The target is an ADF-H domain-containing protein from Pichiaceae: MEAQIYNIDSNTYEIKFEESEYPIDSINSLIEELPDNSPRFIILSYPFESKDGRKVNPLIFIYWRPSTSKQDNKMLFAGCLDLFKDQVSASKFIEIVDEEEFEDLVDQIMQ

The starting antibody Fv, numbered sequentially along its heavy (H:) and light (L:) chains, is: VH: EVQLQQSGAELVRPGALVKLSCKASGFTFTKYAVHWVKQRPEQGLEWIGWILPGLGSSIYDPRFRGKASITADTSSNTAYLQLSSLTSEDAAVYYCATQVLEDDDIYFYWGQGTTLTVSA VL: DIQMTQSPSSLFASLGGKVTITCKASQDIYSDLAWFQHKPGKGPRLLIHYASTLQPGIPSRFSGSGSGRDYSFSISNLEPEDIATYYCLQMETLYTFGGGTKLEIK

Computed backbone of the complex, before any changes:
């Protein structure tokens, strides 16, 4: 699996790729890169084998929106959400508001 | 000084469409959200939605999807609330507000309200 | 969506007294709750944000508390200018007002 994290510049409204020091190659390493108090847009590539034996690699849009986020950041990301969805054309959209919700993520991807 | 000047009272017929305006001054219009709130005497306050004028994106409460359309014109510093297919349930006072965020503080500045009457 | 249940819907109180208003959310809102005062002919006035943080210029006789789903708002040493309708507003996801509390002072 691979993940890319995006932030938004509050002055220009530009959606920007946020570089990580190390590759994000697991759900746990993704969680470790996410801020506790600010939203992020995440593009996740998650290869798996479907029940009928086909190898698939869906592109998943994860909206990380922790409930402790400042109000202006929550509004900024909410306002950019549809624009980003249209640009990415992901097969699934999943909103996550706390770390515990990552426990169900793989099941949601494979549905 | 932050000011929100709303358009005057409207009297409309059922099934019609109306567009209310909210002109902003005293702050950077493109930086802060403009909100719309409905007030009916017996039902209190209801949050309709908001727009980020710099982005042009609008967010709505599910109860107002298909009823309300929020837009903004950055050249005139004016936000709009459009209401369609009017019924007696839409008769209310409508407020615009801006939510200004400084550091960790939240400030709301409100327009004077616009009364919408829907004739039977 | 998040539902807000505000109680009571109306109050009668005496000058110099104290009143308490409550709001209950249908789910955790992480203290992302504001209290507003609304008088006829004016827009609502923000009194408290983040459940307990008093706005600049608001008298200290106004206070708020709570966490999780349960929140309270109090006015002590009631003055005639406190006659108004009071609303809670959750701002965690979308915005939802409570039903309001009409305060009358005798």
């Amino acid at each position: 699996m691979e993940a890319q994290i995006y932030n938004i510049d509050s002055n220009t409204y530009e959606i920007k790729f946020e570089e990580s020091e190390y590759p994000i190659d697991s759900i746990n390493s993704l969680i470790e890169e996410l801020p506790d108090n600010s939203p992020r847009f995440i593009i996740l590539s998650y290869p798996f084998e479907s029940k009928d034996g086909r190898k698939v690699n869906p592109l998943i849009f994860i909206y990380w929106r922790p409930s402790t986020s400042k109000q202006d950041n929550k509004m900024l990301f909410a306002g950019c959400l549809d624009l980003f969805k249209d640009q990415v054309s992901a097969s699934k959209f999943i909103e996550i508001v706390d770390e515990e919700e990552f426990e169900d993520l793989v099941d949601q991807i494979m549905q | 000084e932050v000011q929100l000047q709303q358009s005057g009272a409207e009297l409309v017929r059922p099934g019609a469409l109306v567009k209310l305006s909210c002109k902003a001054s005293g702050f950077t219009f493109t930086k802060y959200a403009v909100h719309w709130v409905k007030q009916r005497p017996e039902q209190g306050l209801e949050w309709i939605g908001w727009i980020l004028p710099g982005l042009g994106s609008s967010i709505y409460d599910p109860r107002f999807r298909g009823k309300a359309s929020i837009t903004a014109d950055t050249s005139s510093n004016t936000a709009y609330l459009q209401l369609s297919s009017l019924t007696s349930e839409d008769a209310a006072v409508y407020y615009c507000a801006t939510q200004v965020l400084e550091d960790d503080d939240i400030y709301f500045y409100w327009g004077q309200g616009t009364t919408l009457t829907v004739s039977a | 969506d998040i539902q807000m249940t505000q109680s009571p819907s109306s109050l009668f109180a005496s000058l110099g007294g104290k009143v308490t208003i409550t709001c209950k959310a249908s789910q955790d809102i992480y203290s992302d709750l504001a209290w507003f005062q609304h008088k006829p002919g004016k827009g609502p006035r923000l009194l408290i944000h983040y459940a307990s943080t008093l706005q600049p210029g608001i008298p200290s006789r106004f206070s708020g508390s709570g966490s999780g789903r349960d929140y309270s708002f109090s006015i002590s040493n009631l003055e005639p200018e406190d006659i108004a309708t009071y609303y809670c507003l959750q701002m965690e996801t979308l915005y939802t007002f409570g039903g309001g509390t009409k305060l009358e002072i005798k």

All structures and outcomes here are computed, and none is confirmed by experiment.

Problem: Are K to R at position H:31 and L to N at position H:101 likely to make the binder stickier toward the target?

Solution: Yes, likely stickier, and this becomes the template, the design that further mutations build on. In CDR-H3, H:L101 rests against target Q71 and D72, whereas H:N101 hydrogen-bonds to D72. An amide plausibly suits this polar patch better, though the mutations are not tested separately. Either residue at H:31 only grazes target Y13.

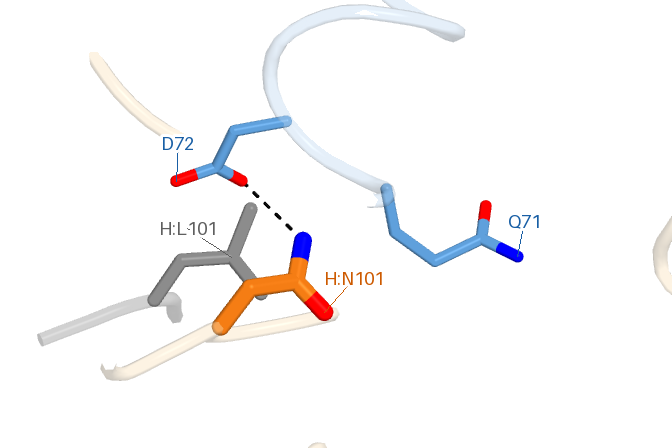
L to N at position H:101, with the old side chain gray, the new one orange, and target Q71 and D72 blue. Only one of the repeated predictions is pictured each time, with dashes for its possible hydrogen bonds; the text goes by what most predictions agree on, which may be fewer bonds.

Problem: Classify the predicted effect on binding of V to T at position H:34 and E to D at position L:92 as increased, decreased, or unchanged.

Solution: About unchanged, so the template stays. The shorter acid in CDR-L3 keeps the salt bridges to target R65 and K74, and L:T93 gains a hydrogen bond to R65. Position H:34 has no steady target contact either way.

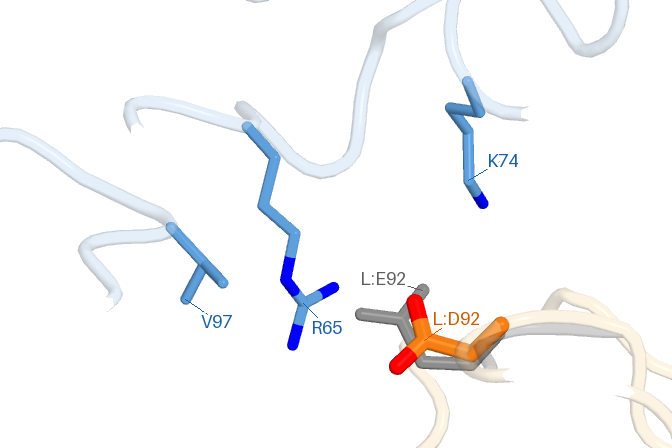
E to D at position L:92, beside target R65, K74 and V97.

Problem: Might you tell me whether Y to T at position H:32 and W to I at position H:50 weaken predicted binding?

Solution: Yes, greatly, and the variant cannot be confidently placed on the target. In the template, H:W50 in CDR-H2 covers target M75 and A78, while H:Y32 only brushes target D72. Isoleucine may be too small for that hydrophobic patch.

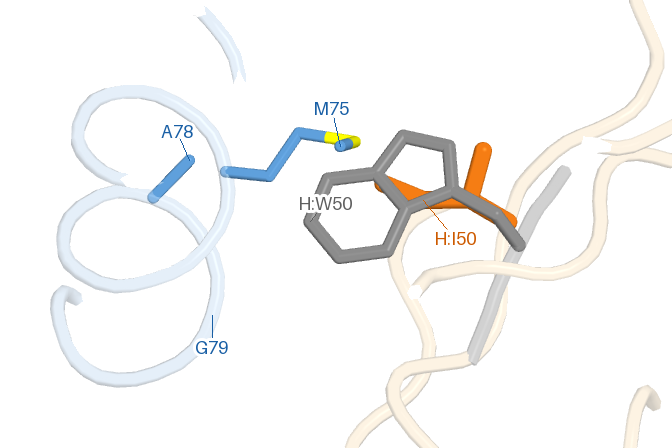
W to I at position H:50, with target M75, A78 and G79.

Problem: Are G to S at position H:54 and Y to A at position L:95 likely to make the binder stickier?

Solution: No, likely far less sticky, with no reliable bound structure. Alanine cannot make the hydrogen bond from L:Y95 to target Q71. H:G54 skims target Y13, and serine might crowd or strain its loop. Either could be responsible.

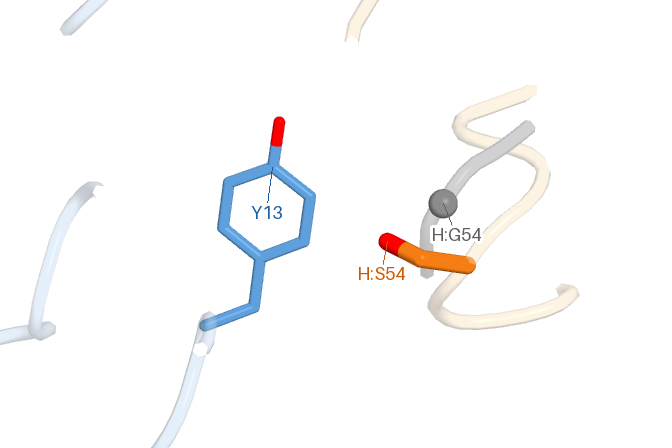
G to S at position H:54, near target Y13.

Problem: Classify the predicted effect on binding of T to P at position H:30 and E to D at position L:92.

Solution: Increased, and both enter the template. Position H:30 gives up its backbone hydrogen bond to target Y13, while L:D92 keeps both salt bridges and adds a backbone hydrogen bond to target R65. Elsewhere, H:R31 bonds to target N11, L:T93 bonds to target R65, and H:D104 pairs with target K70. Proline may steady CDR-H1, but its share is not isolated.

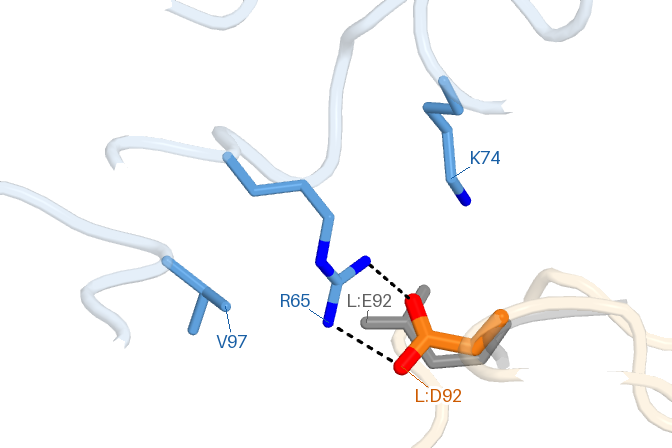
E to D at position L:92, with target R65, K74 and V97.

Problem: I wonder whether L to F at position H:52 and T to S at position L:93 make a weaker binder.

Solution: Yes, predicted to be far weaker. H:L52 touches target L76. Phenylalanine also reaches target M75, but H:W50, H:L55 and H:S57 lose packing against target A78 or G79, suggesting that the ring displaces CDR-H2. L:S93 also loses the hydrogen bond to target R65.

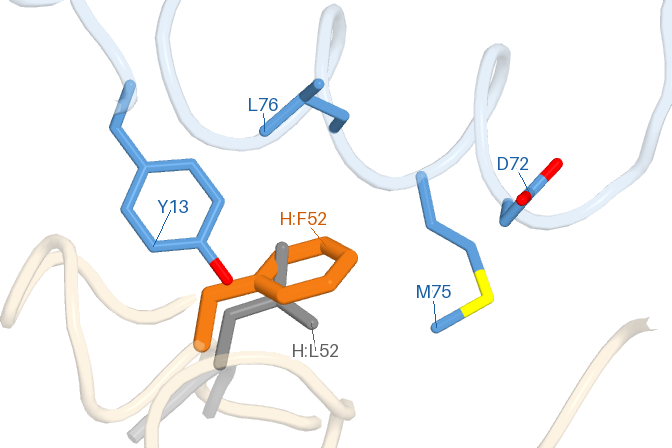
L to F at position H:52, among target Y13, D72, M75 and L76.

Problem: Are I to S at position H:106 and Y to R at position L:95 likely to make the binder stickier?

Solution: No, likely much less sticky. Arginine still hydrogen-bonds to target Q71, but serine loses the isoleucine's packing against it, and H:Q99 leaves target M75. Keeping that hydrogen bond is apparently not enough.

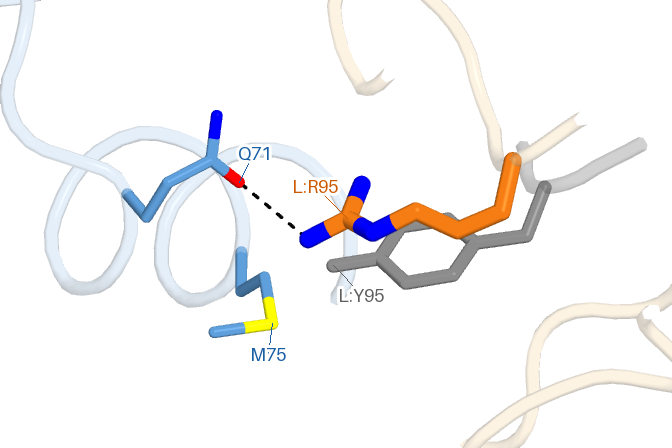
Y to R at position L:95, beside target Q71 and M75.

Problem: Classify the predicted effect on binding of W to L at position H:50 and Y to N at position L:95.

Solution: Decreased. Leucine holds target M75 but loses A78, and asparagine makes no steady contact where tyrosine bonds to target Q71. Both replacements seem to lack the reach of the aromatics.

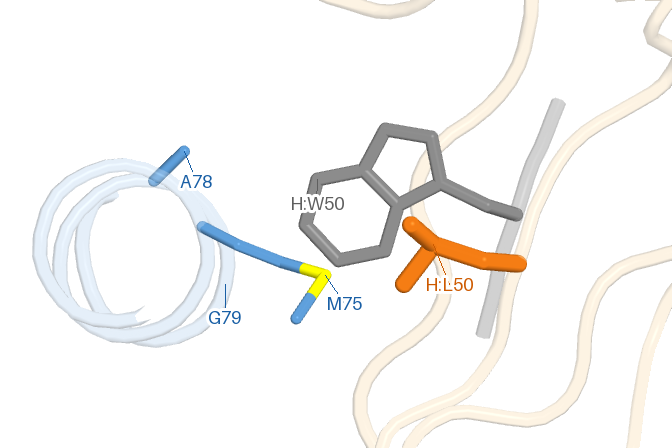
W to L at position H:50, with target M75, A78 and G79.

Problem: Could you tell me whether R to K at position H:31 and N to W at position H:101 weaken predicted binding?

Solution: Yes, they do. Lysine loses the hydrogen bond to target N11. Tryptophan still lies against target Q71 and D72 but makes no hydrogen bond, so bulk seems a poor substitute for polar pairing.

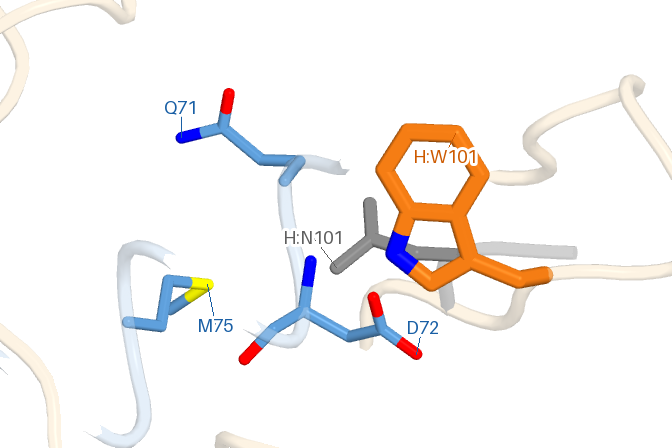
N to W at position H:101, beside target Q71, D72 and M75.

Problem: Are P to T at position H:30 and N to D at position H:101 likely to make the binder stickier?

Solution: No, likely less sticky, although H:T30 regains its backbone bond to target Y13. H:D101 bonds to the backbone of target D72, bringing two acids together. Repulsion, the loss of proline, or both may explain the decline.

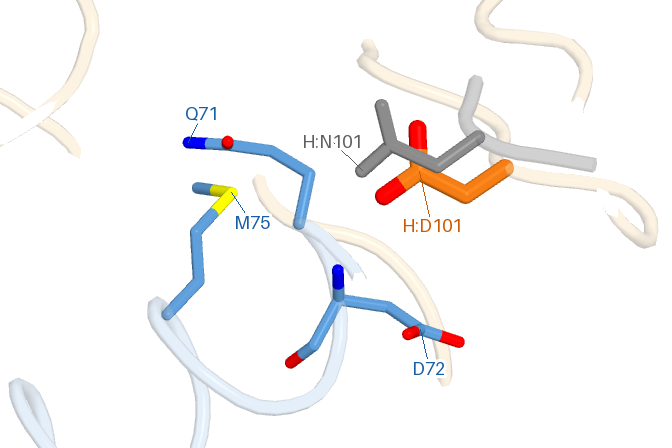
N to D at position H:101, with target Q71, D72 and M75.

Problem: Classify the predicted effect on binding of G to F at position H:54 and Y to N at position L:30.

Solution: Sharply decreased. Phenylalanine gains packing against target Y13, but in CDR-L1 asparagine keeps only target S67, where tyrosine also covers V97. H:R31 loses its bond to target N11 and L:D92 its salt bridge to target R65, losses that may outweigh the gain.

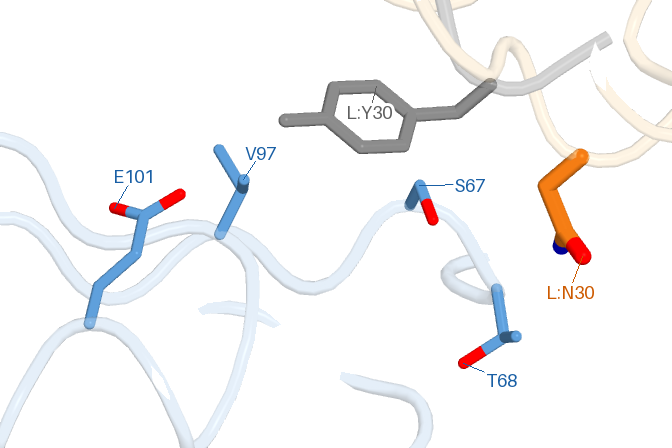
Y to N at position L:30, near target S67, T68, V97 and E101.

Problem: I wonder whether L to Y at position H:55 and T to V at position L:93 make a weaker binder.

Solution: Yes, weaker in the prediction. Tyrosine keeps leucine's contacts with target Y13, G79 and C80 and adds target L83. Valine, however, lacks the hydroxyl of threonine and loses the hydrogen bond to target R65, while H:R31 loses its bond to target N11.

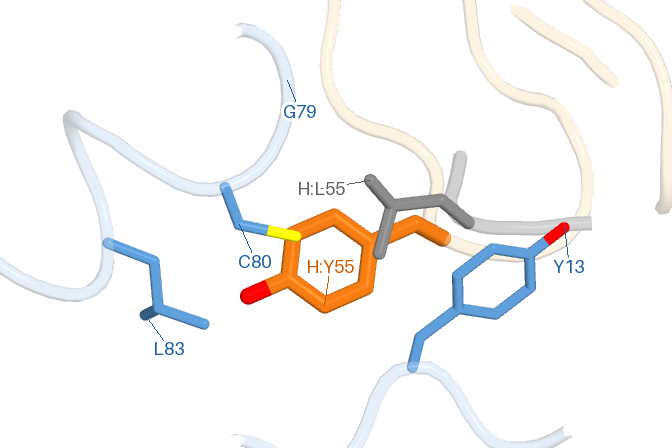
L to Y at position H:55, against target Y13, G79, C80 and L83.

Problem: Are L to Y at position H:55 and Y to R at position L:30 likely to make the binder stickier?

Solution: No, likely far less sticky, and the complex is too uncertain to show new contacts. Arginine puts a charge where a ring lies against target S67 and V97, plausibly a poor match. H:Y55, shared with the previous round, may also contribute.

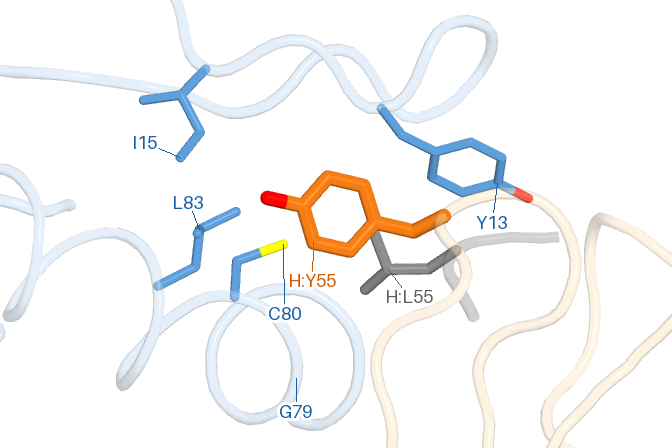
L to Y at position H:55, with target Y13, I15, G79, C80 and L83.

Problem: Classify the predicted effect on binding of R to Y at position H:31 and Y to E at position L:95.

Solution: Decreased. H:Y31 merely skims target S10, N11 and Y13, without arginine's hydrogen bond to N11. L:E95 loses the bond to target Q71. Either missing polar link could matter.

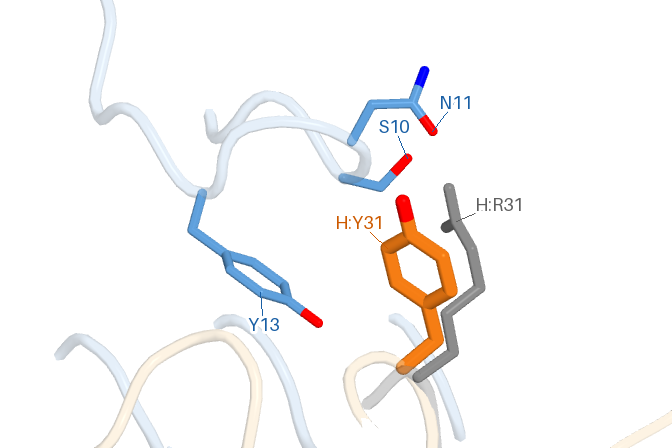
R to Y at position H:31, near target S10, N11 and Y13.

Problem: Might you tell me whether D to E at position H:103 and Y to W at position L:95 weaken predicted binding?

Solution: Yes, severely, and no trustworthy binding arrangement emerges. H:D103 hardly reaches target K70, so suspicion falls more on tryptophan, which is bulkier than the tyrosine that bonds to target Q71 and lacks its hydroxyl.

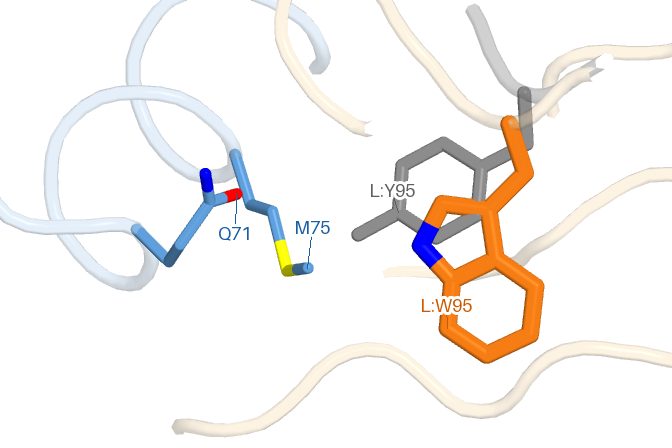
Y to W at position L:95, with target Q71 and M75.

Problem: Are Y to H at position H:32 and V to T at position H:34 likely to make the binder stickier?

Solution: Yes, likely stickier, and both join the template. Neither position steadily touches the target before or after, so direct contacts do not explain the gain. Neighbouring H:R31 trades its earlier bond to target N11 for bonds to the backbone of S10 and N11, and settles against target Y13, hinting at a reshaped CDR-H1.

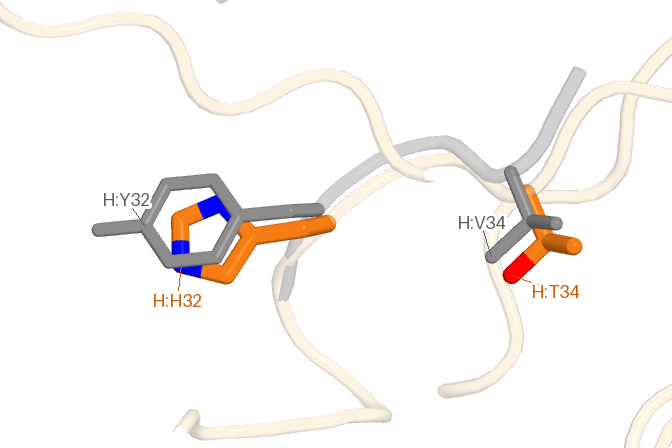
Y to H at position H:32 and V to T at position H:34, with no target residue near enough to draw.

Problem: Classify the predicted effect on binding of W to G at position H:50 and L to V at position H:55.

Solution: Greatly decreased, with no dependable placement on the target. Glycine removes the ring that covers target M75, and valine shortens the side chain lying across target Y13, G79 and C80. Together they probably strip too much hydrophobic surface from CDR-H2.

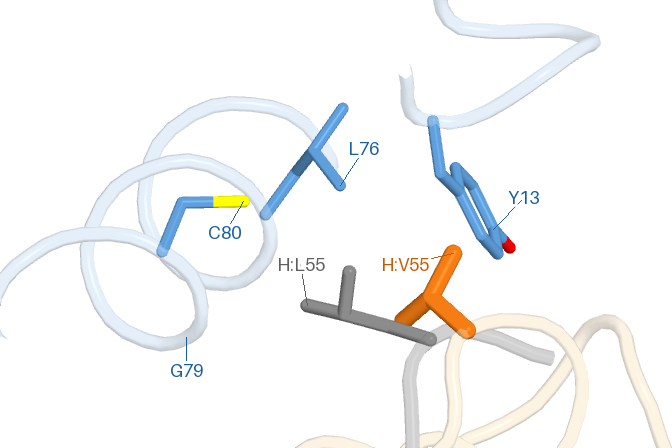
L to V at position H:55, with the variant laid onto the template's pose, near target Y13, L76, G79 and C80.

The best design, predicted to bind far better than the start, carries H:P30, H:R31, H:H32, H:T34, H:N101 and L:D92: VH: EVQLQQSGAELVRPGALVKLSCKASGFTFPRHATHWVKQRPEQGLEWIGWILPGLGSSIYDPRFRGKASITADTSSNTAYLQLSSLTSEDAAVYYCATQVNEDDDIYFYWGQGTTLTVSA VL: DIQMTQSPSSLFASLGGKVTITCKASQDIYSDLAWFQHKPGKGPRLLIHYASTLQPGIPSRFSGSGSGRDYSFSISNLEPEDIATYYCLQMDTLYTFGGGTKLEIK

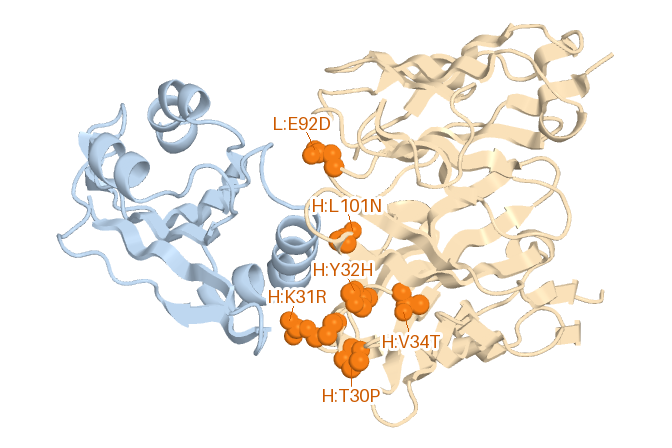
The whole final complex, with the target pale blue, the binder pale orange and side chains that differ from the start as orange spheres.

Because mutations come in pairs, the preferences of single positions are inferences. The predictions favor closely fitted hydrophobic side chains in CDR-H2: H:W50 on target M75, H:L52 and H:L55 on target Y13, and H:L55 and H:I59 on target G79.

Around target Q71 and D72, they favor hydrogen bonding from a small neutral amide at H:101 and tyrosine at L:95, with H:I106 packing alongside. Acids meet the target's positive charges: L:D92 pairs with R65 and K74, L:D32 with K74, and H:D104 with K70. They also favor threonine at L:93 for target R65, tyrosine at L:30 across target S67 and V97, and arginine at H:31 reaching target S10 and N11, perhaps positioned by its loop neighbours.

The predictions argue against shrinking H:W50, replacing L:Y95 or L:Y30, enlarging H:L52 or H:G54, resizing H:L55, and placing an acid or a bulky hydrophobic residue at H:101.